Varying an antibody against a bacterial DUF465 protein

The surface this antibody Fv covers on its target, a bacterial DUF465 domain-containing protein, is mostly helical. It runs from a short loop along a stretch rich in alanine and threonine to a patch of leucines and basic residues.

Target sequence: MATLARSCVLLIPPTAKQEDATMQSAHLTALEAKHATLDRQISVETHRPAPDQSLLSSLKKRKLQVKQEISSL

Starting design: VH: QVQLVQSGAEVKKPGSSVKVSCKASGYIFTPRVIHWVRQAPGQGLEWIGILNPHFGKAAYNQKFKGRATITADKSTSTAYMELSSLRSEDTAVYYCARPDDELLEDIHPMGVWGQGTLVTVSS VL: QIQLTQSPSSLSASVGDRVTITCSASSSINYIYWYQQKPGKAPKAWIYKTSNLQSGVPSRFSGSGSGTDYTLTISSLQPEDFATYYCQQDSSDPYTFGGGTKVEIK

Predicted structure:
Amino acid sequence: MATLARSCVLLIPPTAKQEDATMQSAHLTALEAKHATLDRQISVETHRPAPDQSLLSSLKKRKLQVKQEISSL
Amino acid sequence: QVQLVQSGAEVKKPGSSVKVSCKASGYIFTPRVIHWVRQAPGQGLEWIGILNPHFGKAAYNQKFKGRATITADKSTSTAYMELSSLRSEDTAVYYCARPDDELLEDIHPMGVWGQGTLVTVSS
Amino acid sequence: QIQLTQSPSSLSASVGDRVTITCSASSSINYIYWYQQKPGKAPKAWIYKTSNLQSGVPSRFSGSGSGTDYTLTISSLQPEDFATYYCQQDSSDPYTFGGGTKVEIK
Repeated sequence: MATLARSCVLLIPPTAKQEDATMQSAHLTALEAKHATLDRQISVETHRPAPDQSLLSSLKKRKLQVKQEISSL
Repeated sequence: QVQLVQSGAEVKKPGSSVKVSCKASGYIFTPRVIHWVRQAPGQGLEWIGILNPHFGKAAYNQKFKGRATITADKSTSTAYMELSSLRSEDTAVYYCARPDDELLEDIHPMGVWGQGTLVTVSS
Repeated sequence: QIQLTQSPSSLSASVGDRVTITCSASSSINYIYWYQQKPGKAPKAWIYKTSNLQSGVPSRFSGSGSGTDYTLTISSLQPEDFATYYCQQDSSDPYTFGGGTKVEIK
């Protein structure tokens, strides 16, 4: 029979975005770019004919340091 | 050798918009952040914002929120800053800047600068 | 936001003088960065992370400080050092610059 349409009268707004002013910080933006740059350089070095293992180790260590810094935000 | 080459000077009317370009020039292209900074005549430096072109994420100085938009085209290695609803106090030299190319150490966050773009807002 | 106050806003000095520029932050910051700017030119990165000289910066320049109080010192001023110097912080959003210190020839 007739269904009550009460939900149409009481419109709930779309889910409020609780994001993300902290995701827009300048410091986070810079750190994420540094991490991505290190990731690319590790890939470049890994794919060279004779990869420099000391450089790779240093790049990976630095990438981890940057990741830890991001996580502590 | 990486350089940042900006678009030429512009003259704009109040209420209009301007879009300044900043092309990374040289053979090394990296996914670095780009900063935008301005300097009104005879005045100091003012940070507008930062873009991570790899993720397309930007952060803005709240002073410019809603008026400034920073974007990039990775295929052309070019960053853009658009400022809308221009006022006379937006008259300034606009600079793009990026970090130095050192990866293993902390570095100057704005070690490389474009030559600047004068934007003049007058009726 | 963190306000950076530079002192003095301008100074006149002679070649050979020792010059000290201060930058005071409204709250504690991790590092200060310095720029040199000459008229009609873009700023140049000068000192990073408080005390590290950019490549090509003469050893007569030094940076120091911590917390809220930072300095740039020129031990013996040279003709090419006449410029405006800016400090900058990246510890808190938005990034901010000091108002600048103009170093002029006497």

Binder residues carry H: for the heavy chain or L: for the light chain, target residues have no prefix, and numbering is sequential along each chain. All structures and outcomes here are computed, not measured.

1. H:F29 grazes R40, while L:D93 rests against S25 and A26 and hydrogen-bonds to the A26 backbone. Would one expect H:F29L with L:D93R to bind less well than the starting design? Yes, weaker binding is predicted. The variant has no reliable placement on the target. Losing the aspartate's hydrogen bond is a plausible cause, though either substitution could contribute.

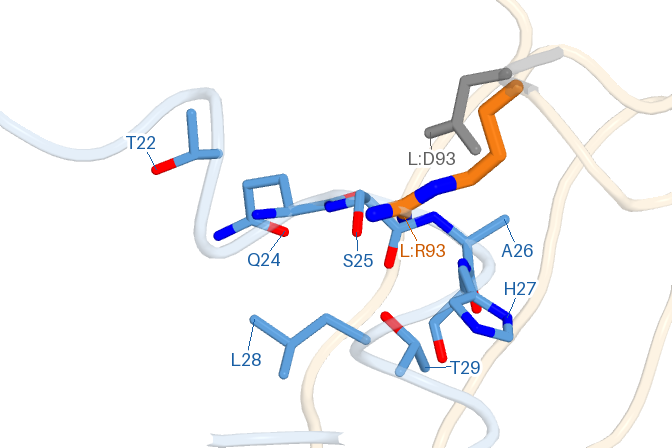
L:D93R laid onto the earlier pose near S25 and A26, with the old side chain gray, the new one orange and target residues blue. Only one of the repeated predictions is pictured each time, with dashes for its possible hydrogen bonds; a bond that most other predictions lack is treated as absent in the text.

2. In CDR-H3, H:L104 touches S58 and L59, and H:D106 forms salt bridges with K34 and R62. Does H:L104I with H:D106H strengthen, weaken or preserve binding? It weakens it greatly, by this prediction. No dependable complex emerges. Histidine lacks the negative charge those bridges need, and isoleucine's different branching may add to the cost.

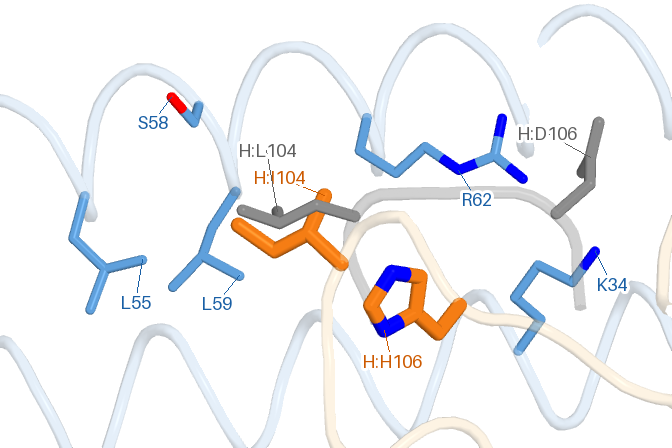
H:L104I and H:D106H near K34, S58, L59 and R62.

3. H:P31 lies against T37 and makes a backbone hydrogen bond with it, while H:I50 covers A26, T29 and A30. With H:P31Y and H:I50F, would the binder hold on more firmly? No, far less firmly, as modelled. The pose is uncertain, but one or both aromatic rings may crowd the helix.

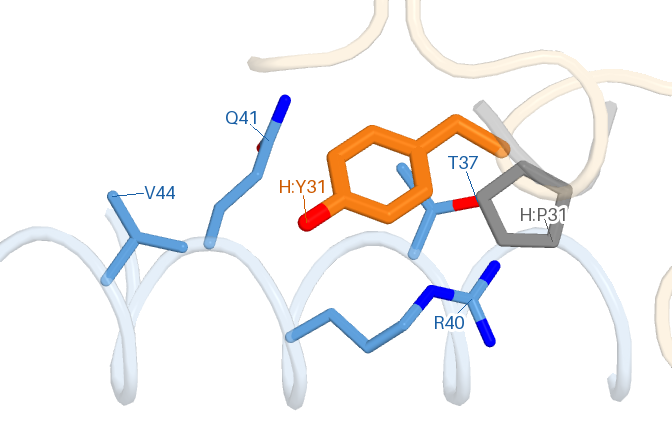
H:P31Y near T37, R40 and Q41.

4. H:V33, in CDR-H1, touches T29. Does H:V33L make a better binder? No, a much worse one is predicted. Its contacts cannot be assigned with confidence. Since both residues are hydrophobic, the likely problem is too little room for leucine.

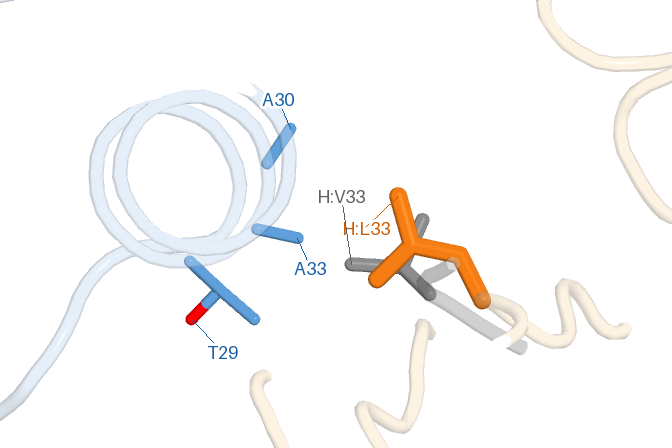
H:V33L near T29, A30 and A33.

5. H:L104 sits against S58 and L59. Does H:L104D improve binding? No, predicted binding goes down. The model settles on no clear arrangement. A charged carboxylate is probably a poor partner for the nonpolar side chain of L59.

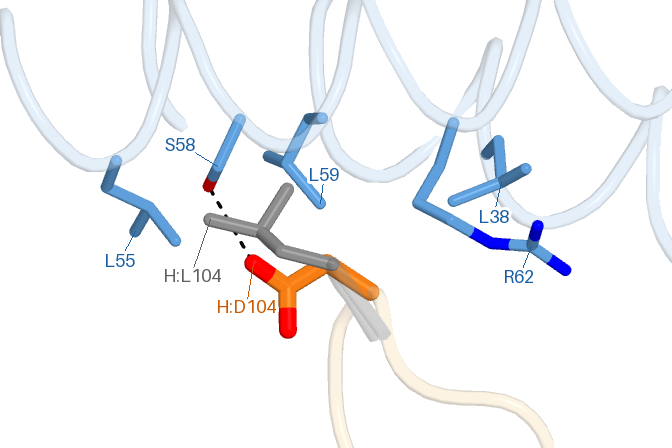
H:L104D near S58, L59 and R62.

6. H:P31 meets T37, and H:I50 spans A26, T29 and A30. Is binding enhanced by H:P31E with H:I50S? No, it is diminished in the prediction, so the starting design remains the best design so far. There is no trustworthy pose to inspect. Serine may leave a gap where isoleucine sat, but this trial cannot separate the substitutions.

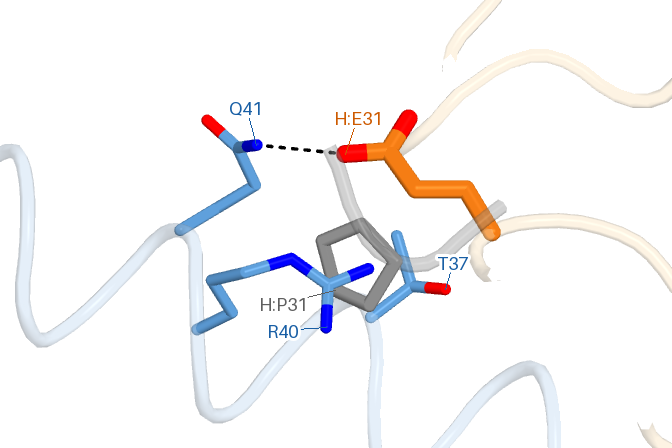
H:P31E near T37, R40 and Q41.

7. H:N52, in CDR-H2, presses against A33. Would one anticipate weaker binding from H:N52S? No, better binding is predicted, and the substitution is carried forward. Serine only brushes T29 and A33, so the contacts do not readily explain the gain. A smaller residue may simply fit more easily beside the helix.

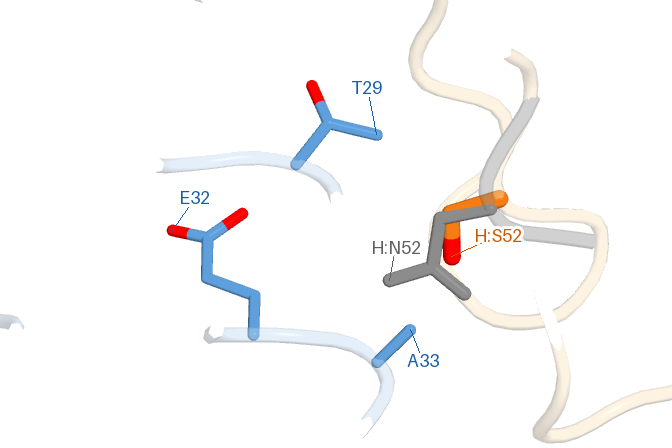
H:N52S near T29, E32 and A33.

8. H:P31 contacts T37, and L:Y95 contacts A26. What is the best estimate for H:P31E with L:Y95F: stronger, weaker or unchanged binding? Much stronger, by computation, and both join the best design so far. H:E31 keeps the T37 contacts and adds a salt bridge to R40 and a hydrogen bond to Q41. L:F95 still touches A26, and L:D90 gains a backbone hydrogen bond with H27. The new charge pair is a likely contributor, although it is not isolated here. The result also casts suspicion on H:I50S in trial 6.

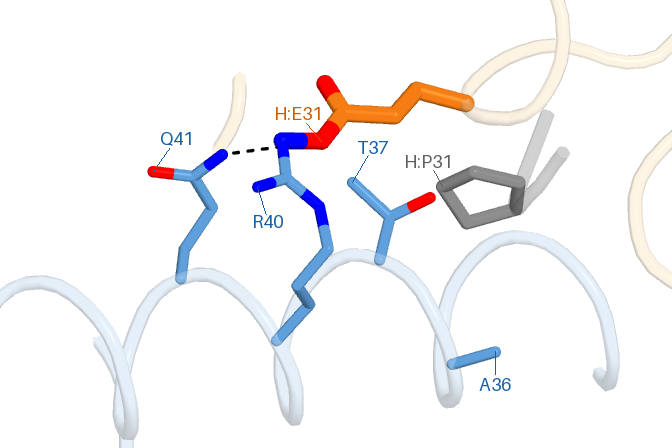
H:P31E near A36, T37, R40 and Q41.

9. H:I50 lies over A26, T29 and A30. Would H:I50M give a firmer hold? No, a looser one is predicted. Methionine reaches the same residues, but H:H54 loses contact with A36. Isoleucine's compact, branched shape may seat CDR-H2 better than a longer, flexible chain does.

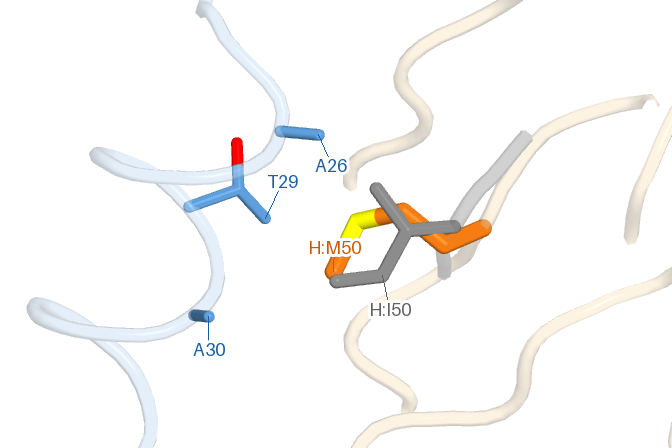
H:I50M near A26, T29 and A30.

10. L:D93, in CDR-L3, touches S25 and A26 and hydrogen-bonds to the A26 backbone. Does L:D93I make this a better binder? No, a far worse one, according to the model. No convincing pose is found. Aspartate suits the exposed backbone NH groups at the start of a helix, where A26 sits, and isoleucine's inability to accept that bond probably explains the loss.

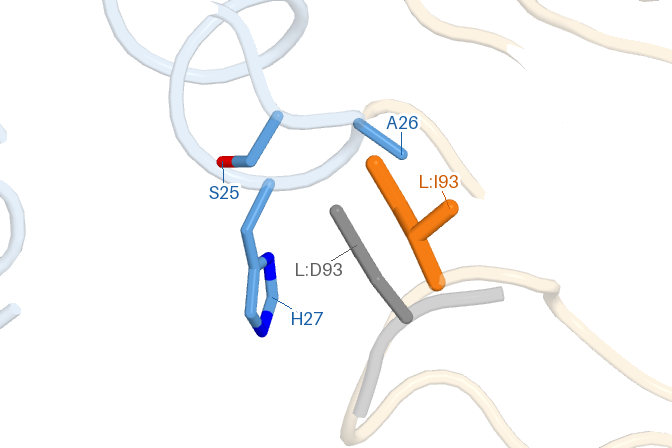
L:D93I laid onto the earlier pose near S25, A26 and H27.

11. H:E31 engages T37, R40 and Q41, and H:D101 forms a salt bridge with K34 in the best design so far. Does H:E31T with H:D101Y bind better? No, it is predicted to bind worse. Threonine retains only the T37 contacts, and tyrosine leans on K34 without pairing with its charge. Either lost salt bridge could account for the decline.

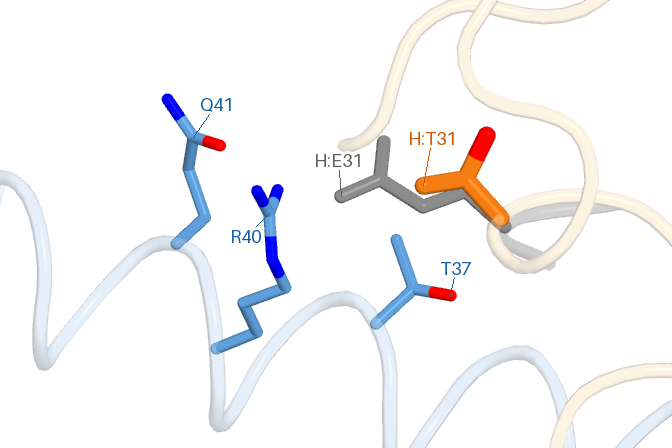
H:E31T near T37, R40 and Q41.

12. H:F55 rests on E32 and A36, while H:D106 pairs with K34 and R62. Is binding enhanced by H:F55I with H:D106K? No, modelled binding is sharply diminished. The geometry is unresolved, but lysine would likely repel both basic partners. That agrees with trial 2, although neither trial changes H:D106 alone.

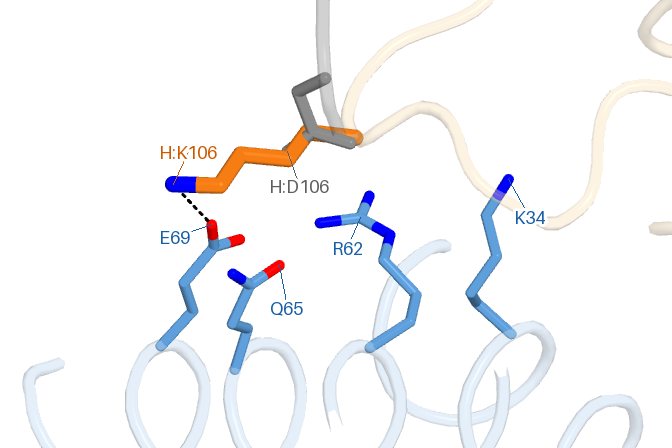
H:D106K near K34 and R62.

13. H:F55 touches E32 and A36, and L:D93 holds the junction of loop and helix at S25 and A26. Would one anticipate poorer binding from H:F55Y with L:D93R? Yes, much poorer binding is predicted. The binder cannot be placed reliably. Trial 10 makes the missing aspartate the leading suspect, leaving the effect of tyrosine's hydroxyl unknown.

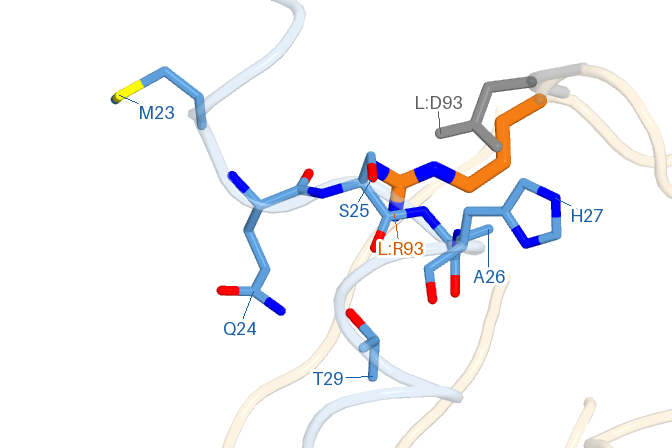
L:D93R laid onto the earlier pose near Q24, S25 and A26.

14. H:E31 contacts T37, pairs with R40 and hydrogen-bonds to Q41. Does H:E31L strengthen, weaken or preserve binding? It weakens it greatly, by the computed estimate. Leucine keeps the backbone bond with T37 but merely lies against R40, and the pose shifts. H:E105 now touches K34 and pairs with R62, and H:I107 reaches A30. Meanwhile H:I50 loses A30, H:F55 loses A36, and H:D101 loses its bridge to K34. The acid at H:31 thus appears to help position the wider interface.

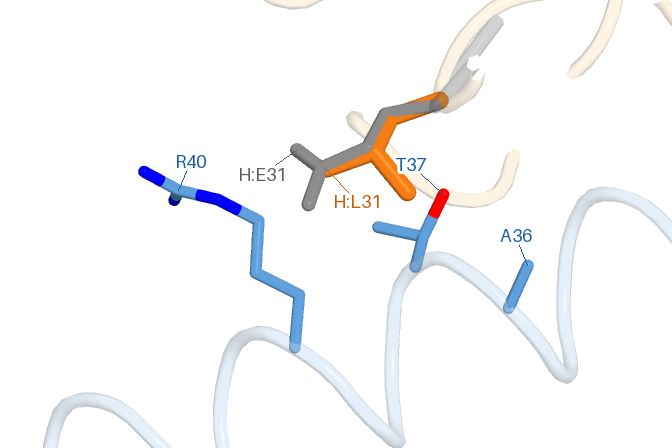
H:E31L near A36, T37 and R40, with the old binder laid onto the new pose.

15. H:L103 nestles among L38, Q41 and L59. With H:L103N, would the binder grip more firmly? No, far less firmly in the model. Asparagine finds no consistent contact. H:E31 loses its packing against T37 and its bond to Q41, and H:I50 loses A30. New contacts from H:E105 to K34 and R62, and from H:I107 to A30, apparently cannot replace a hydrophobic anchor between the target's leucines.

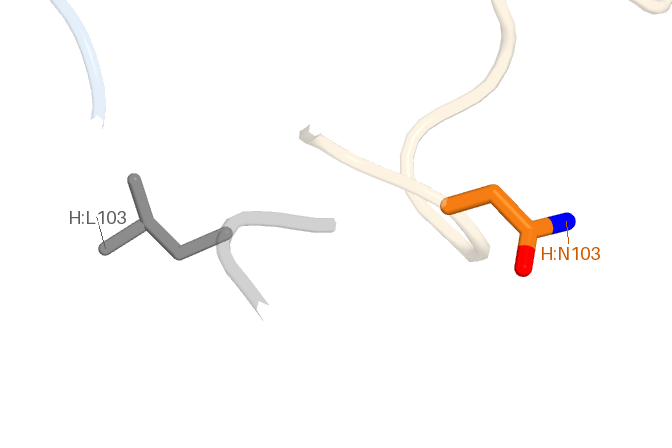
H:L103N, with the old binder laid onto the new pose and no target residue close enough to draw.

16. H:E31 interacts with T37, R40 and Q41, and L:F95 touches A26. Does H:E31D with L:F95Y make a better binder? Yes, it is predicted to, and both are kept. Aspartate preserves the T37 contacts and the R40 salt bridge, and the restored tyrosine still meets A26. The hydrogen bonds to Q41 and from L:D90 to H27 disappear, so the contacts do not explain the gain.

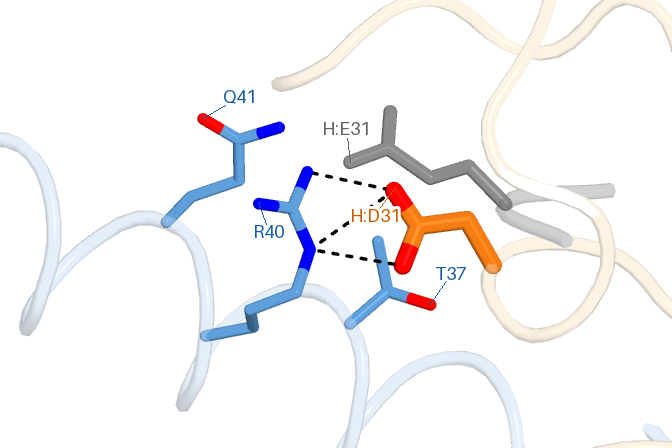
H:E31D near T37, R40 and Q41.

The best design overall comes from trial 16. It differs from the start by H:P31D and H:N52S, has a confidently modelled interface, and is predicted to bind far better. Only H:P31D separates it from the trial 7 design, so that substitution is favorable without any light-chain change.

Final design: VH: QVQLVQSGAEVKKPGSSVKVSCKASGYIFTDRVIHWVRQAPGQGLEWIGILSPHFGKAAYNQKFKGRATITADKSTSTAYMELSSLRSEDTAVYYCARPDDELLEDIHPMGVWGQGTLVTVSS VL: QIQLTQSPSSLSASVGDRVTITCSASSSINYIYWYQQKPGKAPKAWIYKTSNLQSGVPSRFSGSGSGTDYTLTISSLQPEDFATYYCQQDSSDPYTFGGGTKVEIK

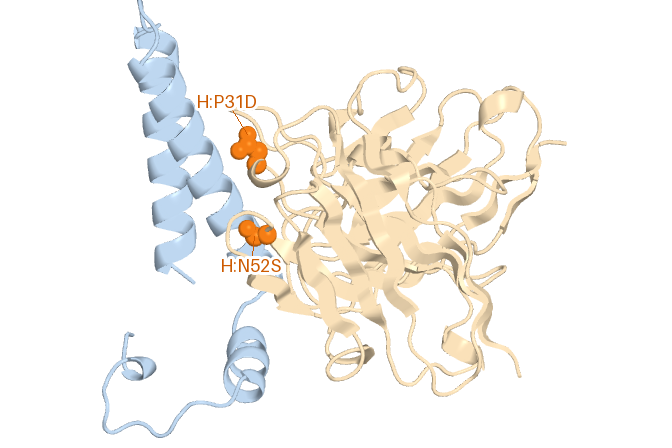
The whole final complex, with the target pale blue, the binder pale orange, and the side chains from H:P31D and H:N52S as orange spheres.

Against this target, the predictions favor acids facing the basic residues: aspartate or glutamate at H:31 for R40, H:D101 for K34, and H:D106 for K34 and R62, although the evidence for the last two comes from paired substitutions. They also favor L:D93 at the A26 backbone and leucines at H:103 and H:104 around L59.

Along the helix from A26 to A33, they favor a close fit, with valine at H:33, isoleucine at H:50 and a small serine at H:52. H:W47, H:H54, H:F55, H:K57, H:A59 and L:Y95 complete the modelled interface, but none is tested alone. The changes to avoid, by these predictions, are adding bulk against that helix, making the CDR-H3 leucines polar, and removing or reversing the interface's negative charges.